Client: The target is Glutaredoxin 2: MTRITLISRGGCHLCEVAEQTLDRIAPGDWTRVDVDSSVELQRDYDDRVPVILLDGREHGYWRVEEARLLRDLARQPGEPHL

The starting antibody Fv is: VH: QVQLVQSGAEVKKPGSSVKVSCKASGGSFILANAHWVRQAPGQGLEYLGYIFSLVDMKNYNEKFKGRVTITADKSTSTAYMELSSLRSEDTAVYYCARDKLPQDAYALAYWGQGTMVTVSS VL: DVVMTQSPLSLPVTLGQPASISCRSSQSVVDSDGDSDLYWFQQRPGQSPRRLIYKASNRDSGVPDRFSGSGSGTDFTLKISRVEAEDVGVYYCMQGLYLPYTFGQGTKLEIK

Folding the sequences together gives this model.
Amino acid sequence: MTRITLISRGGCHLCEVAEQTLDRIAPGDWTRVDVDSSVELQRDYDDRVPVILLDGREHGYWRVEEARLLRDLARQPGEPHL
Amino acid sequence: QVQLVQSGAEVKKPGSSVKVSCKASGGSFILANAHWVRQAPGQGLEYLGYIFSLVDMKNYNEKFKGRVTITADKSTSTAYMELSSLRSEDTAVYYCARDKLPQDAYALAYWGQGTMVTVSS
Amino acid sequence: DVVMTQSPLSLPVTLGQPASISCRSSQSVVDSDGDSDLYWFQQRPGQSPRRLIYKASNRDSGVPDRFSGSGSGTDFTLKISRVEAEDVGVYYCMQGLYLPYTFGQGTKLEIK
């Protein structure tokens, strides 16, 4: 399981930039969730995508704060995958 | 307003397992972490771990990693904690707790009523 | 694990007098936003814990204003300006920055 969740939408420029950023700085440590995949997600996130969650807590929205995210990842390494 | 209702008290023998449930109502079930905390009689609070139901992400306190399993059922808004290989020192009240979703008011904002688990031979 | 140390562990207080509880963490609990990820809980006799304070100094809704939290980094204080009978119970601090979350030992507040 990955520690980062990105609430995202297809065809959203800021979302595409956020995905590219996460692929660069945290390869293999993030999961994409489509905001349009459930009513609950739309209700809470529709106008704020992309939203970045770390360990189930909101880390930021609209852009990935790279330095801050990398610092927080180093502080609490995730559970071993195997 | 979030409410957490836990399953009833259990009496178990050493070596067995227990599974405690925690049904949530109100708030967002899939978007808030569900946590488990225990308290042995007359003692303090001890953190067991959590689940983030949206992506089925889990983290366990290393002290319990081999014996604790935390799961969730999104369709019933219910989180579960299972503790295996029970010993007498596992006798405790087990609490579920949930985060509050405004981003700056997070951890363990809401608590269940607790479930007493007694392990005795 | 981050060790949370409370002082005192037993706190007898006369009704109407102030009370102060110290909590120290073995390492900084300041998050990347500059907030201290420190929480205070009250557990009245026979009840579940109830959160009083989040992020070191913010009172939860419905918590009386006689409760206040302060501190940053590693050194934190919960104050009750005027102790009332319903304040009897055990108070815990908790850090929520590092997993596992860890609690202080608890401070038992009693009316003397």

How does it sit?

Consultant: Every structure and change in binding here is a computational prediction, not an observation. HC and LC mark the antibody's heavy and light chains, numbered sequentially along each.

HC S28 to L31, in CDR-H1, lie against the target helix carrying E40, L41, D44 and Y45. In CDR-H2, HC F52 covers target L53 and G56, and HC L54 meets target V33 and L41. LC D37 and D33 form salt bridges with target R57 and R68, respectively.

Client: What does HC Q103K do?

Consultant: The modelled interface is essentially unchanged, so the start remains the current lead. This CDR-H3 glutamine grazes target E58, whereas lysine rests against target R48. HC Y106 also loses its hydrogen bond to the target's E58 backbone.

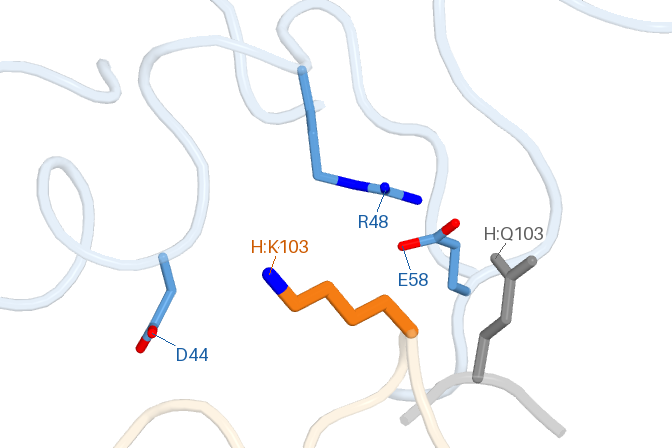
HC Q103K, with the old side chain gray, the new one orange and target D44, R48 and E58 blue. In every panel, a dashed line is a polar contact in that particular model; a bond that most other predictions lack is treated as absent in the text.

Client: And LC S32E?

Consultant: The modelled interface deteriorates sharply. The CDR-L1 serine hydrogen-bonds to target R68 and D72. Glutamate cannot be placed reliably, so crowding or repulsion from D72 is only a possible explanation.

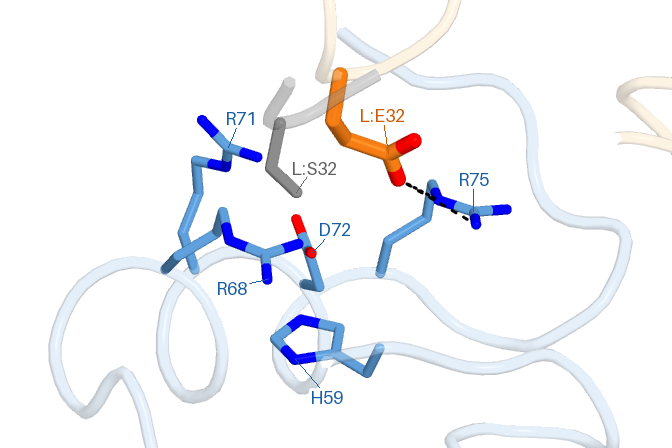
LC S32E near target R68 and D72.

Client: What about HC S28M?

Consultant: This design's modelled interface deteriorates. Methionine lies against target E40 and D44 but gives up serine's hydrogen bond to E40, probably a poor trade on an acidic surface.

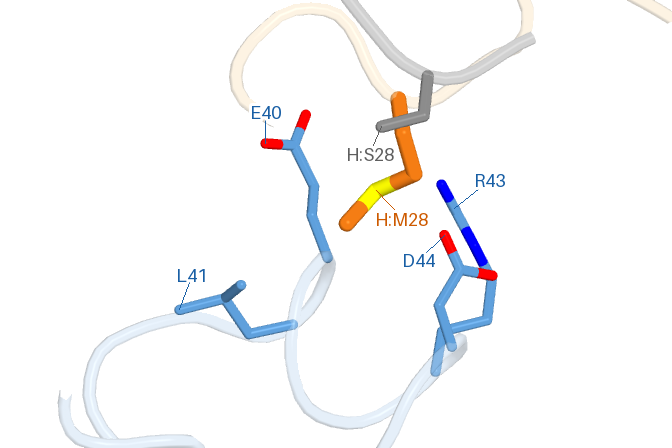
HC S28M near target E40 and D44.

Client: How do HC I30H, HC D56Y and LC Y98H fare together?

Consultant: The modelled interface deteriorates. HC H30 adds a hydrogen bond to target E40, while HC position 56 loses a faint contact with target M1. In CDR-L3, both LC position 98 and LC L97 stop packing against target R75. That loss may outweigh the new bond, though no mutation is isolated.

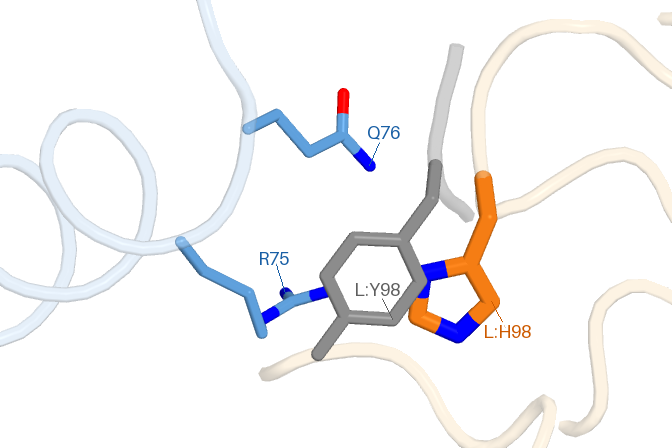
LC Y98H near target R75 and Q76.

Client: What happens with HC L31T?

Consultant: The modelled interface improves, making this the current lead. Leucine only packs against target E40, L41, D44 and Y45. Threonine still touches L41 and Y45 but hydrogen-bonds to both acids, suggesting that a small hydroxyl side chain suits this partly polar patch.

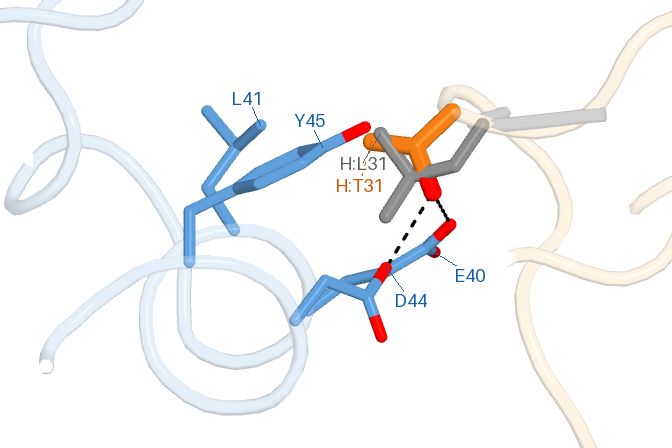
HC L31T near target E40, L41, D44 and Y45.

Client: And HC M57L with LC G96Y?

Consultant: Together they improve the modelled interface, and both enter the current lead. In CDR-H2, leucine keeps methionine's contact with target D55 but not R3. In CDR-L3, tyrosine retains the backbone hydrogen bond to target R57 and adds packing against it, as aromatic rings often do with arginine. HC T31 loses contact with target L41. Either mutation could account for the gain.

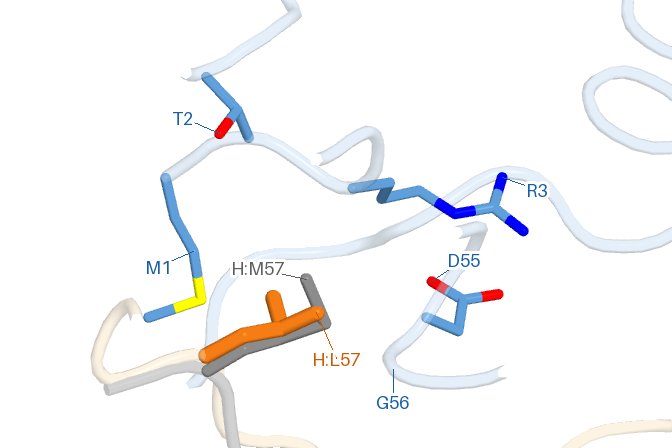
HC M57L near target R3 and D55.

Client: What about HC T31Y, HC V55T and LC Y98K?

Consultant: The modelled interface deteriorates greatly. HC Y31 bonds to target S38 instead of E40 and D44, and neighbouring CDR-H1 backbone bonds to target E40 and R43 vanish, perhaps because the ring displaces the loop. HC position 55 also loses its packing on target T31, and LC position 98 on target R75, so the blame may be shared.

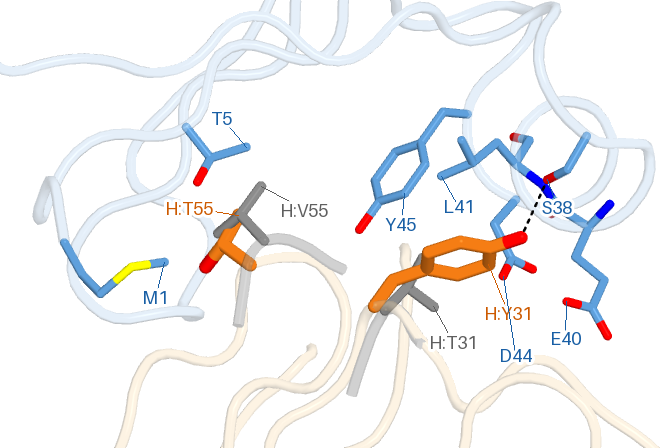
HC T31Y and V55T near target M1, T5, S38 and E40.

Client: How about HC S28Y with LC S32T?

Consultant: With this pair, the modelled interface deteriorates. HC S28 hydrogen-bonds to target D44 in the current lead, whereas tyrosine merely skims the helix. LC T32 keeps the bond to target D72 but drops the one to R68. Either loss could matter.

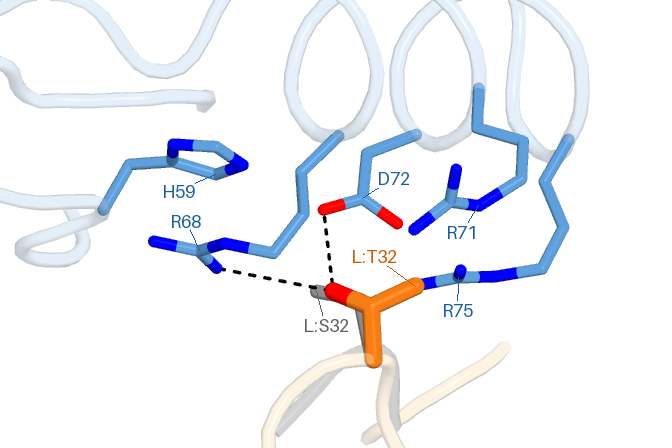
LC S32T near target R68 and D72.

Client: What does HC N59K do?

Consultant: The modelled interface holds about level, and the current lead stays. The CDR-H2 asparagine has no lasting target contact. Lysine forms a salt bridge with target D55 but approaches the like charge of target R3, and HC N33 loses its bond to the D55 backbone. These effects plausibly cancel.

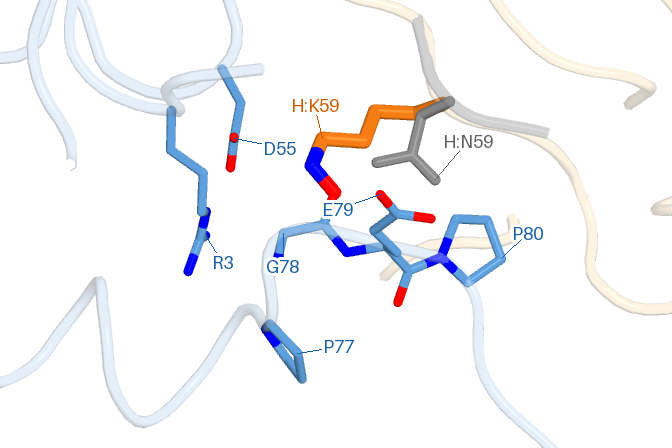
HC N59K near target R3 and D55.

Client: And HC D56W, L57M and L101H?

Consultant: The modelled interface deteriorates. Tryptophan only brushes target M1, as aspartate does, and methionine regains target R3. In CDR-H3, histidine stays marginal to target Y45, much like leucine. The contacts don't explain the decline.

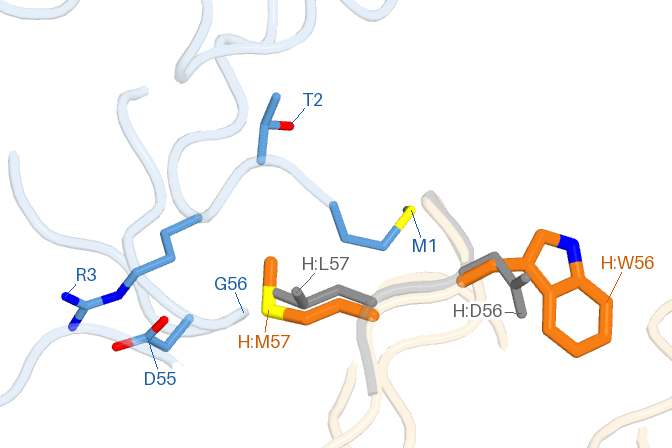
HC L57M and D56W near target M1, R3 and D55.

Client: What about the reversal HC T31L?

Consultant: The modelled interface deteriorates steeply. Leucine packs against target L41, D44 and Y45, but threonine's hydrogen bonds to E40 and D44 disappear, as does the HC G27 backbone bond to target R43. This supports a preference for a small polar residue here.

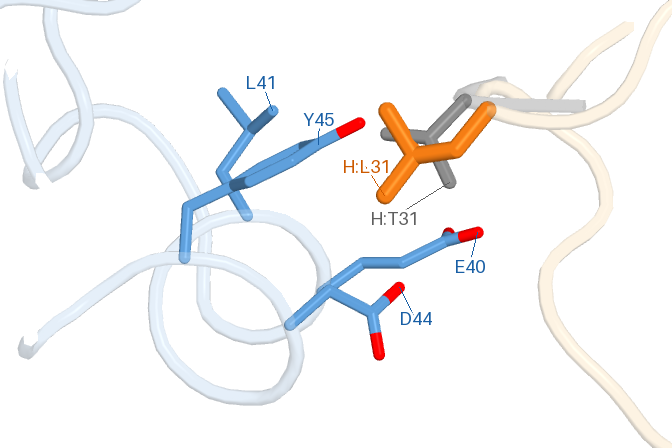
HC T31L near target E40, L41, D44 and Y45.

Client: And HC T31L with HC N33Q?

Consultant: Against the current lead, the modelled interface deteriorates. Leucine again forfeits the bonds to the acids, and nearby CDR-H1 bonds go too. Glutamine keeps asparagine's bond to the target's D55 backbone but leaves G56. HC P102 gains packing on target L53 and R57, which might soften the loss.

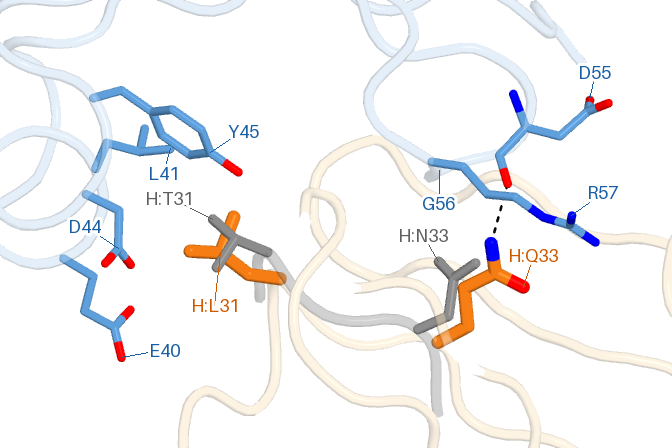
HC T31L and N33Q near target E40, D44, D55 and G56.

Client: What if HC T31L comes with LC Y96G?

Consultant: Here the modelled interface deteriorates as well. Leucine trades hydrogen bonds for packing, and glycine holds target R57 only through its backbone. The decline is smaller than with HC T31L alone, which the contacts don't explain, so the tyrosine's own value stays uncertain.

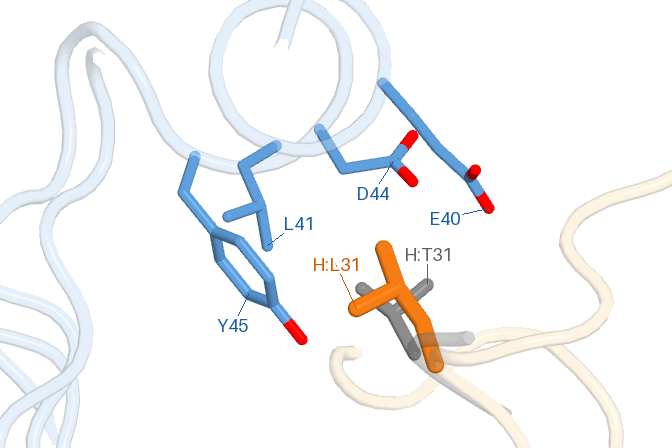
HC T31L near target E40, L41, D44 and Y45.

Client: How do HC Y106G and LC V30F fare?

Consultant: They leave the modelled interface much the same and are not kept. In the current lead, HC Y106 only grazes target R57 and E58, and LC V30 target R75. Neither replacement makes a stable contact, so there is apparently little to lose.

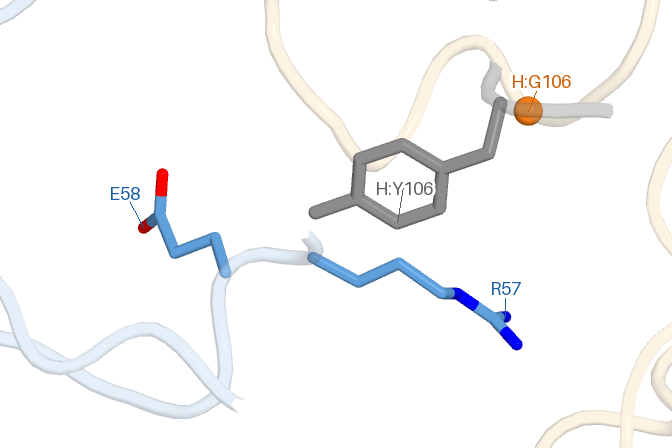
HC Y106G near target R57 and E58.

Client: What about HC I30S, HC A34M and LC L99F?

Consultant: The modelled interface improves, and this design becomes the current lead. Serine replaces isoleucine's packing on target E40 with a hydrogen bond and keeps the backbone bond, while HC T31 gives up its own bonds to E40. HC position 34 has no steady target contact either way, and LC position 99 still just brushes target Q76. Serine offers the most visible explanation, but its effect is not isolated.

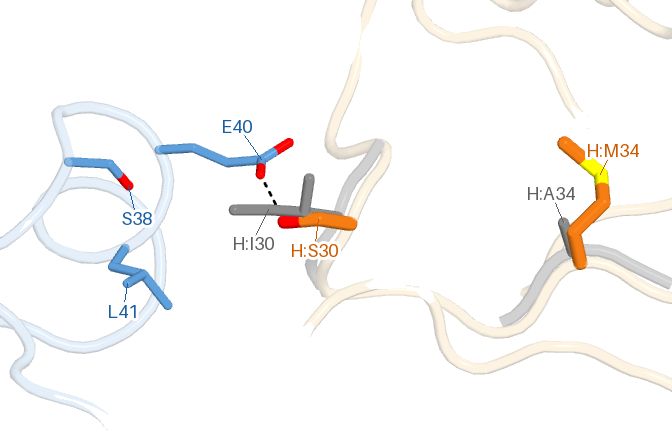
HC I30S and A34M near target S38, E40 and L41.

Client: And HC Y50N with HC F52Q?

Consultant: The modelled interface deteriorates severely. Glutamine keeps phenylalanine's contact with target G56 but loses L53, and asparagine loses tyrosine's light touch on target D55. HC N33 also lets go of target D55 and G56, and HC L54 of target V33. The aromatic pair may both cover this surface and brace its neighbours.

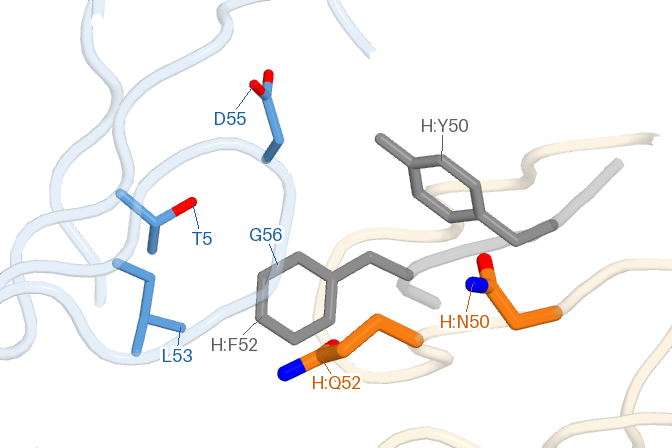
HC F52Q and Y50N near target L53, D55 and G56.

Client: Which design is best overall?

Consultant: The one carrying HC I30S, L31T, A34M and M57L with LC G96Y and L99F. Its modelled interface improves greatly on the start and is confidently predicted.

Its sequence is: VH: QVQLVQSGAEVKKPGSSVKVSCKASGGSFSTANMHWVRQAPGQGLEYLGYIFSLVDLKNYNEKFKGRVTITADKSTSTAYMELSSLRSEDTAVYYCARDKLPQDAYALAYWGQGTMVTVSS VL: DVVMTQSPLSLPVTLGQPASISCRSSQSVVDSDGDSDLYWFQQRPGQSPRRLIYKASNRDSGVPDRFSGSGSGTDFTLKISRVEAEDVGVYYCMQYLYFPYTFGQGTKLEIK

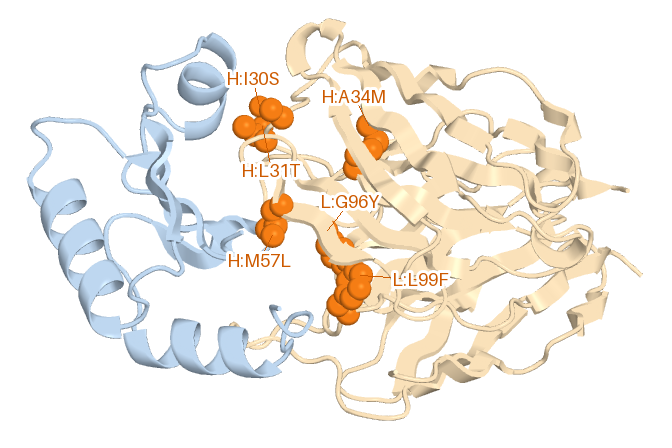
The final complex, with the target pale blue, the binder pale orange and side chains that differ from the start as orange spheres.

Client: So what does this target want from a binder?

Consultant: The predictions favor small hydroxyl side chains facing target E40 and D44: most clearly threonine at HC 31, then serine at HC 28 and, more tentatively, HC 30. They favor hydrophobic cover from HC F52 and L54 over target L53, V33 and L41, with HC Y50 retained alongside. They also favor LC S32 bonding to target R68 and D72, and probably LC Y98 against target R75. The salt bridges from LC D33 and D37 persist, though no mutation tests them, and LC Y96 on target R57 is a plausible extra.

They disfavor leucine at HC 31, larger side chains at HC 28, glutamate at LC 32, and replacing both CDR-H2 aromatics at HC 50 and 52 with polar residues. Adding lysine at HC 59 or 103 brings no predicted gain.